# Designing a nanobody against a YgiT-type zinc finger protein

The target was a bacterial YgiT-type zinc finger domain-containing protein.

Target sequence: MKHCSIHGCPGEYFKQVINHLVTMSGKPVIIENVPAEVCQVCGDTLLDIETAEAIEGLLANPGQPVHTVPAYAMPEKAMAA

Starting nanobody, numbered sequentially: QVQLQQSGGGLVQAGGSLRLSCAASGRTSRVYEMGWFRQAPGKEREFVGGILGYSGRTTYADSVRGRFTISRDDAKATVYLQMNSLKPEDTAVYYCATDADRVRLSGFGDFDIWGQGTQVTVSS

Backbone model:
């Protein structure tokens, strides 16, 4: 996969490892070390099917987190909604 | 090898509803995205909406937002496009599409696997 497949994007995909943020049971979870291809222009991100299946399996049975990170909320907007 | 079979469509009066189906065969994973596109005569193909395989999040073009709904039945490997409040300008050939070997985390682009197309005609 070389050319970006987003309509009108002139970019190309480059392999890199990303941190992927997902929502699990209403809470944010970060999955680290995800191999991906990312367009250098628009940021479109593709995973191999095997990687996507591994993430699905992890989310179904996550086990113990490898570490935790701090989370912060925007003031006022969440309370005003 | 992934193949897409479309069904549904036909002729309907303005204000009516139709549901299009796009069934996938040959896919071994339930993690897949699907895009819906349409092409009216003499016009370029345009994005209608899609569902991301990983998150299940749906996105719609402004022209159909609030009228069209995309849903997925994983047991049947089928994605649906529910079209309500149809207008004559919705008349087009509708296509579903997916990627054979990749899953996109955000956005919808040119896909490599396409359904055969389904005609939707909305009369006034």
């Amino acid at each position: 996969m070389k050319h970006c497949s987003i309509h009108g994007c002139p970019g190309e995909y480059f392999k890199q490892v990303i941190n992927h943020l997902v929502t699990m049971s209403g809470k944010p979870v970060i999955i680290e070390n995800v191999p991906a291809e990312v367009c250098q222009v628009c940021g479109d991100t593709l995973l191999d099917i095997e990687t996507a299946e591994a993430i699905e399996g992890l989310l179904a049975n996550p086990g113990q987190p490898v570490h935790t990170v701090p989370a912060y909320a925007m003031p006022e907007k969440a309370m005003a909604a | 090898q992934v193949q897409l079979q479309q069904s549904g469509g036909g002729l309907v009066q303005a204000g009516g509803s139709l549901r299009l189906s796009c069934a996938a065969s040959g896919r071994t994973s339930r993690v897949y995205e699907m895009g819906w596109f349409r092409q009216a005569p003499g016009k370029e193909r345009e994005f209608v909406g899609g569902i991301l395989g990983y998150s299940g999040r749906t996105t719609y073009a402004d022209s159909v937002r609030g009228r069209f709904t995309i849903s997925r039945d994983d047991a049947k490997a089928t994605v649906y496009l529910q079209m309500n409040s149809l207008k004559p300008e919705d008349t087009a050939v509708y296509y579903c599409a997916t990627d054979a070997d990749r899953v996109r985390l955000s956005g919808f682009g040119d896909f490599d696997i396409w359904g055969q197309g389904t005609q939707v005609t909305v009369s006034s």

All structures and binding changes described here were predicted by computation, not measured.

## Trial 1

L105Y and D110S altered CDR3, where Leu105 lay against target His20, Thr45 and Leu47, and both residues made backbone hydrogen bonds to the target. The variant was a weaker predicted binder than the starting design. It could not be placed reliably, leaving the cause uncertain.

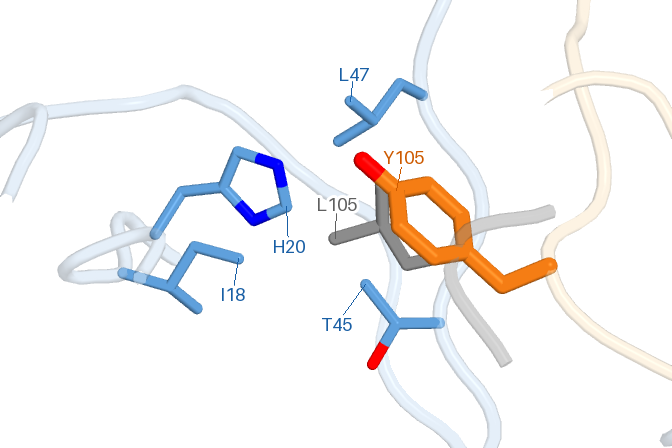
L105Y beside target His20, Thr45 and Leu47, with the old side chain gray, the new orange and target residues blue. The close-ups each come from a single predicted structure, whose polar contacts are dashed; the discussion ignores those that don't recur across predictions.

## Trial 2

Y54F replaced a CDR2 tyrosine resting on target Ile55, and S106N a serine grazing target Asp44. Predicted binding was enhanced, and both mutations were kept. Phe54 also reached target Leu47 and Ala52, while Asn106 remained peripheral, so broader hydrophobic contact probably helped.

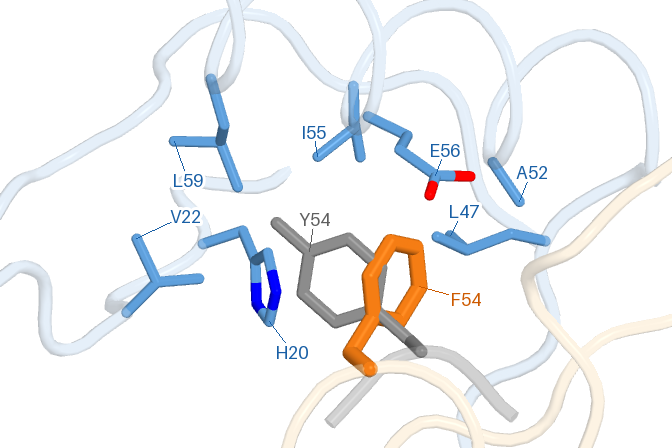
Y54F near target Leu47, Ala52 and Ile55.

## Trial 3

F54Y restored the hydroxyl at that hydrophobic patch, while L105I reshaped the leucine against target His20 and Thr45. In a word, the prediction was worse. No dependable complex emerged, and the reversion alone might have explained the loss.

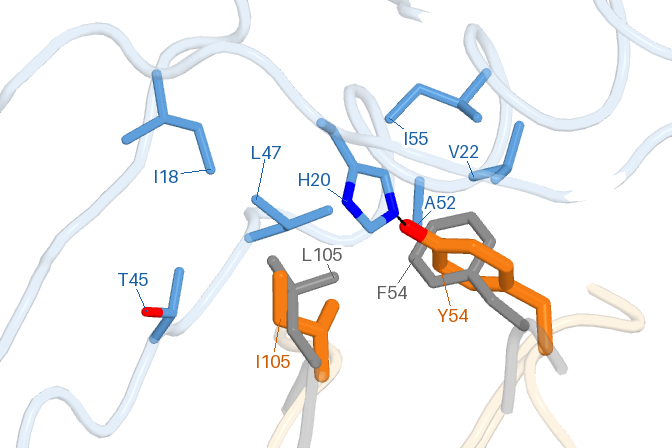
F54Y and L105I near target His20, Thr45, Leu47 and Ile55.

## Trial 4

T28N changed a residue skimming target Glu53. R104S removed an arginine that hydrogen-bonded to target Ser5, lay against Leu46 and formed a salt bridge with Asp44. The variant was expected to bind about as well as the best design so far, and was not adopted. Binder Ser104 hydrogen-bonded to target Asp44, and binder Asn106 to the target's Thr45 backbone, perhaps offsetting the losses.

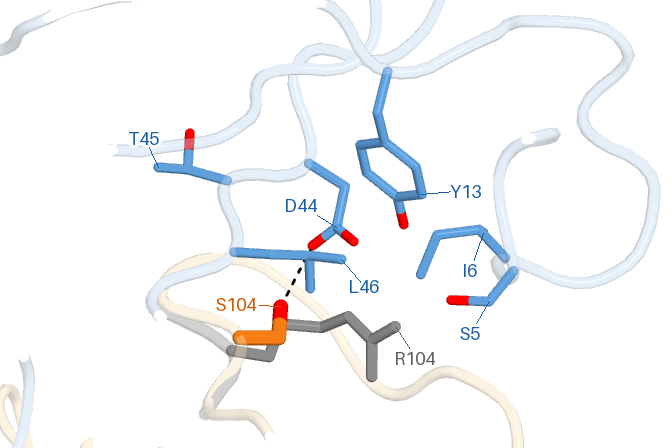
R104S near target Ser5, Asp44 and Leu46.

## Trial 5

S55I and A100S changed a serine with no stable contact and an alanine brushing target Ile49. Bearing these mutations, the nanobody was predicted to bind less strongly. Neither new residue engaged the target. CDR1 contacts shifted, with Val31 leaving target Ala52 and Glu56, but no clear cause emerged.

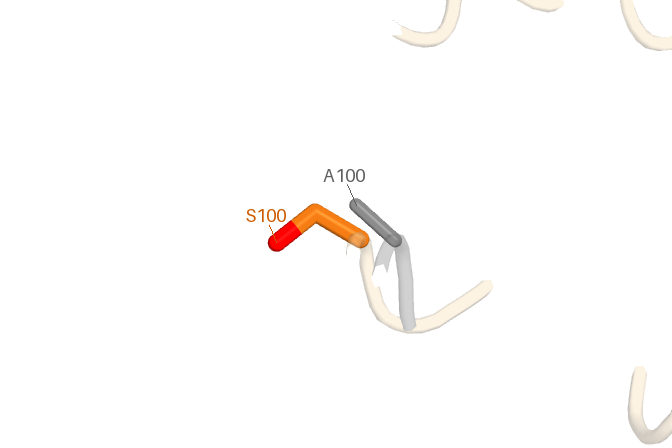
A100S, with no target residue close enough to draw.

## Trial 6

R30Q and R104K replaced arginines paired with target Glu56 and Asp44, respectively. The consequence was a large predicted loss, with no trustworthy pose. Since position 104 had tolerated serine, losing the charge at 30 was a plausible cause, although lysine might also have fitted poorly.

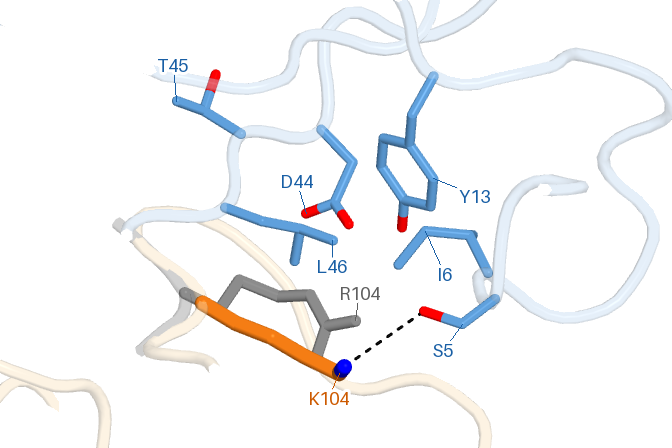
R104K near target Ser5, Asp44 and Leu46.

## Trial 7

D101W enlarged a residue at the edge of target Leu47, Asp48 and Ile49, while R104S again removed the salt bridge to target Asp44. This variant was a weaker predicted binder. Trp101 made only a backbone hydrogen bond to target Ile49, and binder Val31 and Asp110 lost contacts. Given trial 4, the bulky tryptophan was the likelier liability.

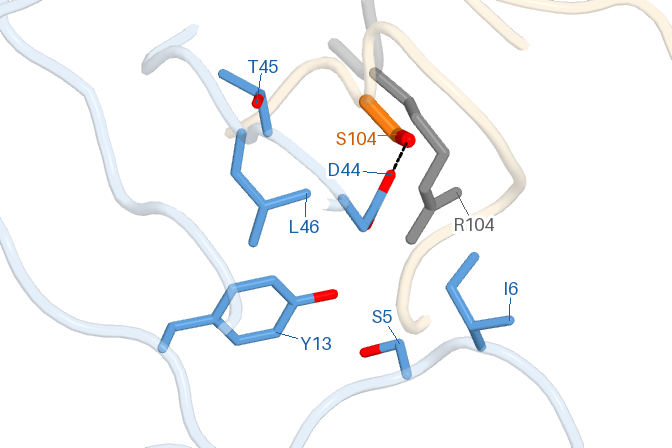
R104S beside target Ser5, Asp44 and Leu46.

## Trial 8

F54Y and L105I returned at their hydrophobic sites, joined by T28S, near target Glu53, and G109E, near target Ser5 and Ile6. Predicted binding was greatly diminished. Without a reliable structure, the four effects could not be separated.

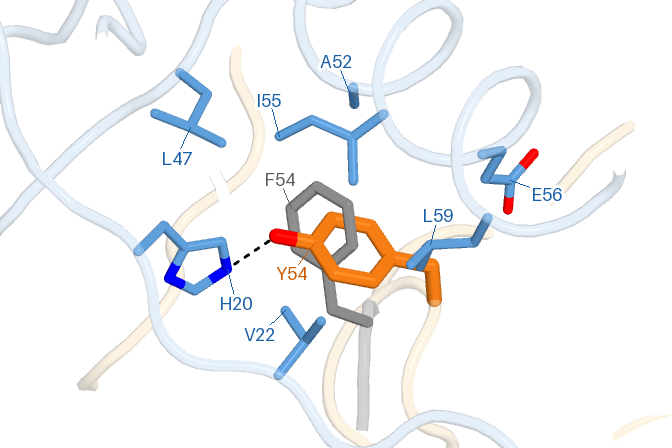
F54Y near target Leu47, Ala52 and Ile55.

## Trial 9

R30W and R104T again replaced the arginines paired with target Glu56 and Asp44. The predicted verdict was much worse, and the pose was uncertain. Neither replacement could form a salt bridge, which suggested that this acidic surface favored positive charge.

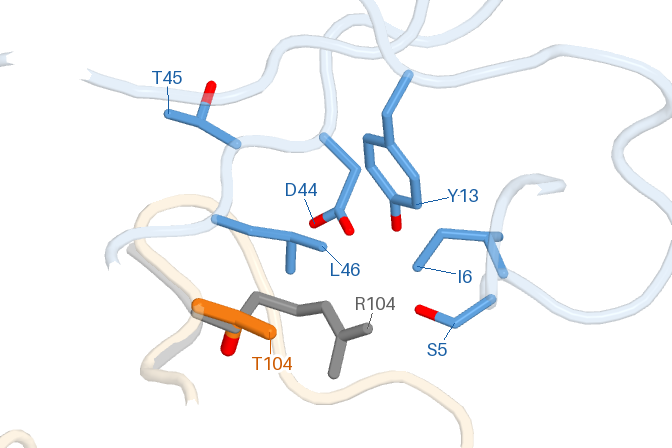
R104T near target Ser5, Asp44 and Leu46.

## Trial 10

R27K altered an arginine brushing target Ile49, and L105V shortened the leucine against target His20 and Thr45. The variant was expected to bind less avidly than the best design so far. Lys27 had no lasting contact, whereas Val105 kept its partners and added target Leu47. Slight repacking at binder Arg104 and Asp110 offered only a partial explanation.

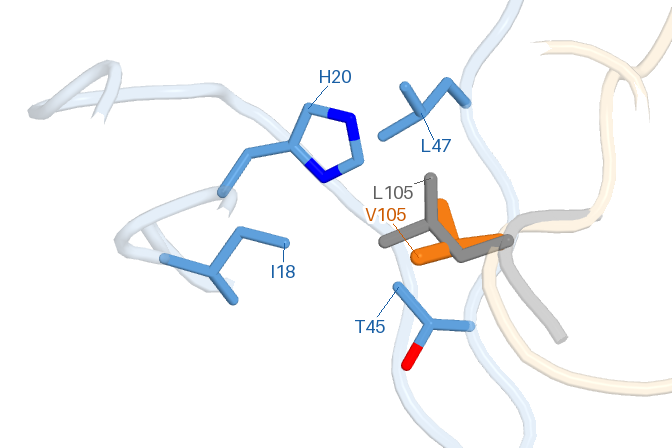
L105V among target Ile18, His20, Thr45 and Leu47.

## Trial 11

Y32K and S55I changed residues lacking stable contacts. They came with F54Y, at target Leu47, Ala52 and Ile55, and G109E, near target Ser5 and Ile6. With these mutations, the nanobody was predicted to bind far more strongly, and all four were carried forward.

Binder Lys32 lay along the target helix at Ile49, Ala52 and Glu53 and formed a salt bridge with Glu56, while binder Arg30 now paired with target Glu50. Tyr54 hydrogen-bonded to target His20, and binder Ile55 reached target Val22 and Leu59. Three of these mutations had appeared in losing variants, so Lys32 may have enabled an arrangement that suited them, though it was never tested alone.

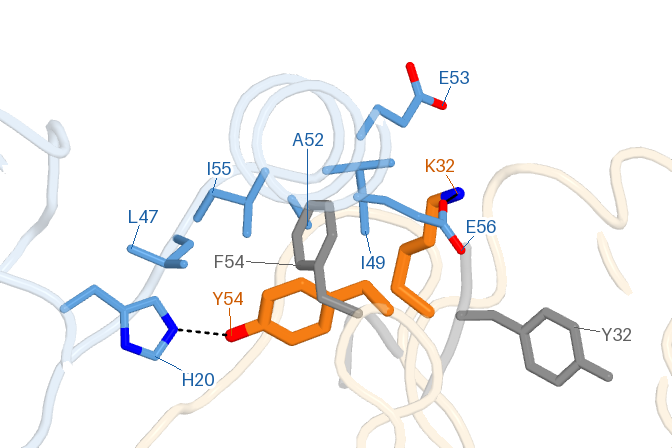
F54Y and Y32K near target His20, Ala52 and Glu56, with the old binder laid onto the new pose.

## Trial 12

R30I removed the salt bridge to target Glu50, and N106G the side chain bonding to target Thr45. I55V and L105V shortened residues against target Val22 and Leu59, and His20, Thr45 and Leu47, respectively. The result was a large predicted loss, with no credible pose. Weakening several contacts at once was probably too costly.

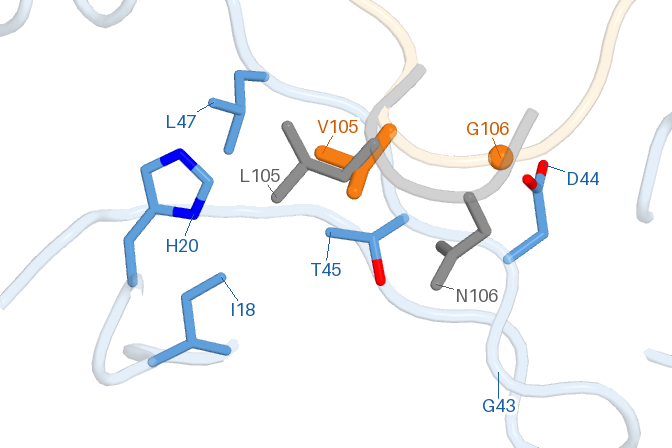
L105V and N106G near target His20, Asp44 and Thr45.

## Trial 13

D101N neutralized a residue skirting target Leu47 to Ile49, while N106G removed the asparagine that touched target Asp44 and hydrogen-bonded to Thr45. The variant was a much weaker predicted binder. Asn101 gained a backbone hydrogen bond to target Ile49, but Gly106 scarcely reached target Thr45. Lost hydrogen bonds and a more flexible loop were likely reasons.

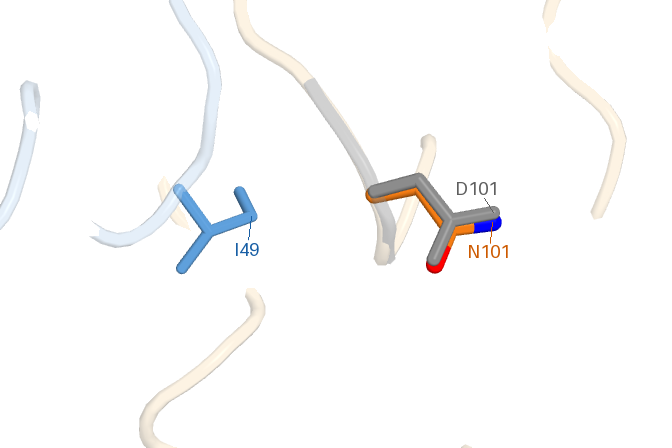
D101N beside target Ile49.

## Trial 14

I55V trimmed the side chain against target Val22 and Leu59, and L105M replaced the leucine against target His20, Thr45 and Leu47. Predicted binding was sharply diminished. Met105 kept those contacts and added target Ile18, but Val55 lost target Leu59, and binder Lys32 and Tyr54 left target Ala52. A looser grip on the helix may have outweighed methionine's reach.

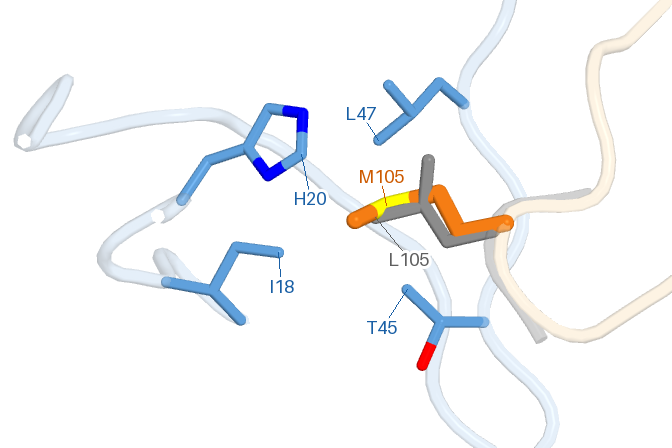
L105M among target Ile18, His20, Thr45 and Leu47.

## Trial 15

K32Y, Y54L, R57T and D110Q replaced the partners of target Glu56, His20, the Leu21 backbone and Ser5, respectively. The prediction was much worse, and no convincing complex formed. Disturbing polar contacts in all three binding loops probably explained it.

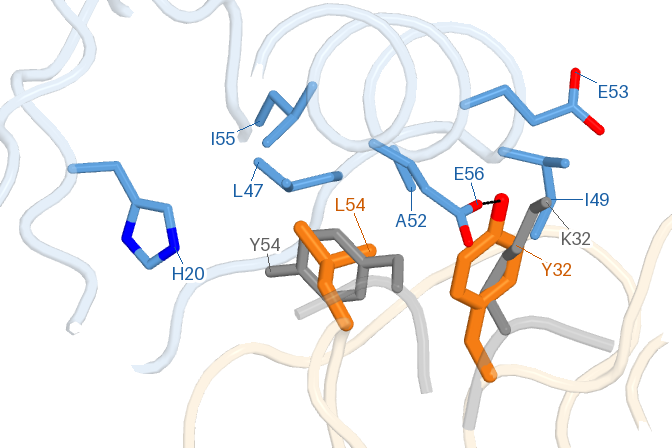
Y54L and K32Y near target His20, Ala52 and Glu56.

## Trial 16

G53N and D99L changed residues grazing target Glu56 and Ile49. R102L replaced an arginine against target Leu46 and near the like-charged Lys2, while L105D put an acid beside target His20, Thr45 and Leu47. The variant was expected to bind far less avidly than the best design so far. Asp105 hydrogen-bonded to target His20 but lost Leu47, and Leu102 made only glancing contact. Charge at a hydrophobic site was one plausible cost.

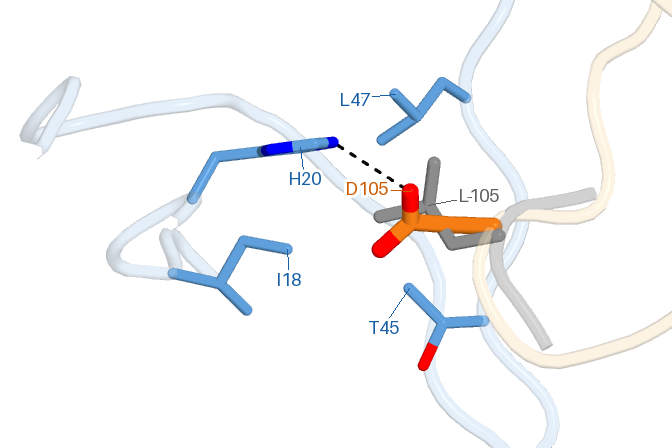
L105D among target Ile18, His20, Thr45 and Leu47.

## Trial 17

G56S changed a glycine with no stable contact, and D99N an aspartate brushing target Ile49. Bearing these mutations, the nanobody was predicted to bind more strongly, and both were kept. Neither new residue touched the target consistently, so contacts did not explain the gain. Reduced negative charge or a stiffer CDR2 might have contributed.

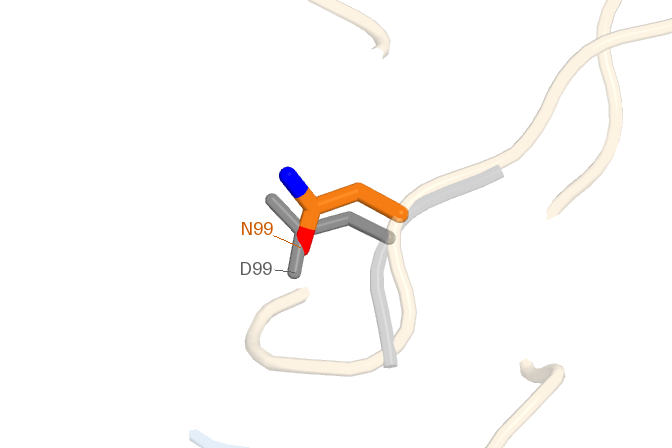
D99N, with no target residue close enough to draw.

## Trial 18

A100S altered the alanine skimming target Ile49, and D112E an aspartate with no lasting contact. Predicted binding showed essentially no difference, and neither was retained. Contacts were unchanged, consistent with mild mutations at the periphery.

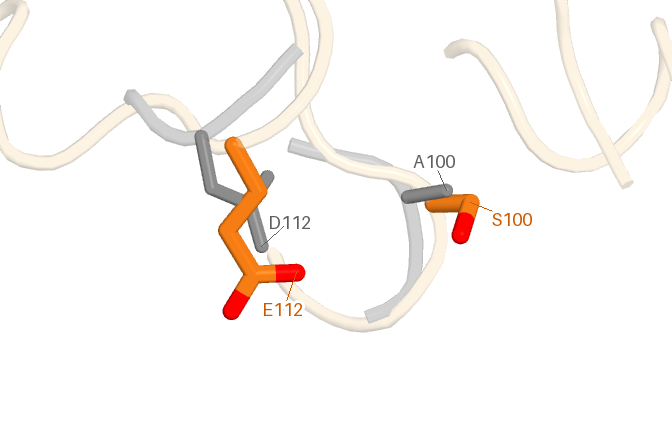
A100S and D112E, with no target residue close enough to draw.

## Trial 19

R30V removed the arginine that lay against target Ile49 and paired with Glu50. D110N neutralized the aspartate hydrogen-bonded to target Ser5. The variant was a weaker predicted binder. Asn110 still bonded to target Ser5, at its backbone, whereas Val30 lost contact and binder Lys32 left target Ile49. The missing arginine was the likelier cause.

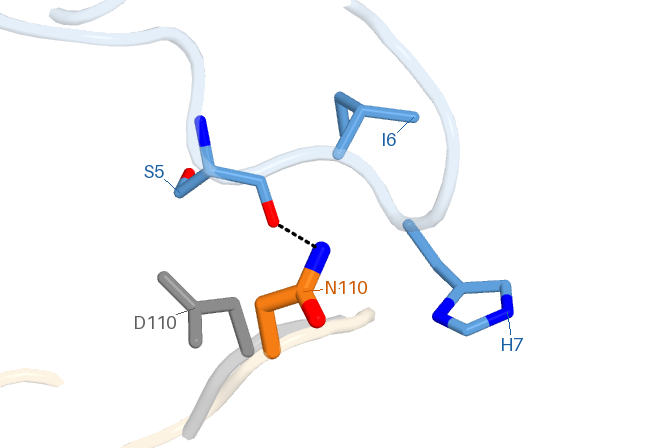
D110N near target Ser5, Ile6 and His7.

## The final design

The best design came from trial 17. It carried Y32K, S55I, G56S, D99N, S106N and G109E, with Tyr54 restored. Its interface was modelled with confidence, and its predicted binding far exceeded that of the start.

Final sequence: QVQLQQSGGGLVQAGGSLRLSCAASGRTSRVKEMGWFRQAPGKEREFVGGILGYISRTTYADSVRGRFTISRDDAKATVYLQMNSLKPEDTAVYYCATNADRVRLNGFEDFDIWGQGTQVTVSS

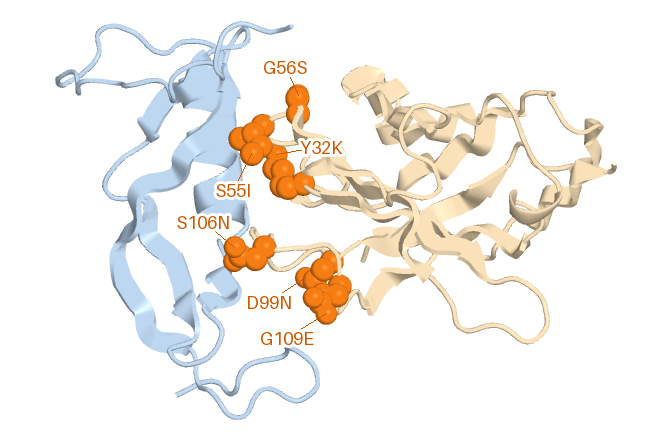
The final complex, with the target pale blue, the binder pale orange and side chains that differ from the start as orange spheres.

## What the predictions favored

At the target's acidic helix, the predictions favored long, positive side chains: binder Arg30 for target Glu50, and binder Lys32 for target Glu56. Alongside these, they favored Tyr54, which combined hydrophobic packing with a hydrogen bond to target His20, and an isoleucine at 55 to span target Val22 and Leu59. Binder Arg57 bonded to the target's Leu21 backbone.

In CDR3, Val103 and Leu105 made backbone hydrogen bonds to target Leu47 and Thr45. Leucine was preferred at 105, where every replacement belonged to a losing variant, although none was tested alone. Polar Asn106 and Asp110 suited target Thr45 and Ser5. Arg104 paired with target Asp44, but serine was tolerated there in one combination.

The changes to avoid, judging from these combined mutations, were removing the positive charge at 30 or 32, shortening binder Ile55, placing bulk at 101 or charge at 105, and reducing Asn106 to glycine.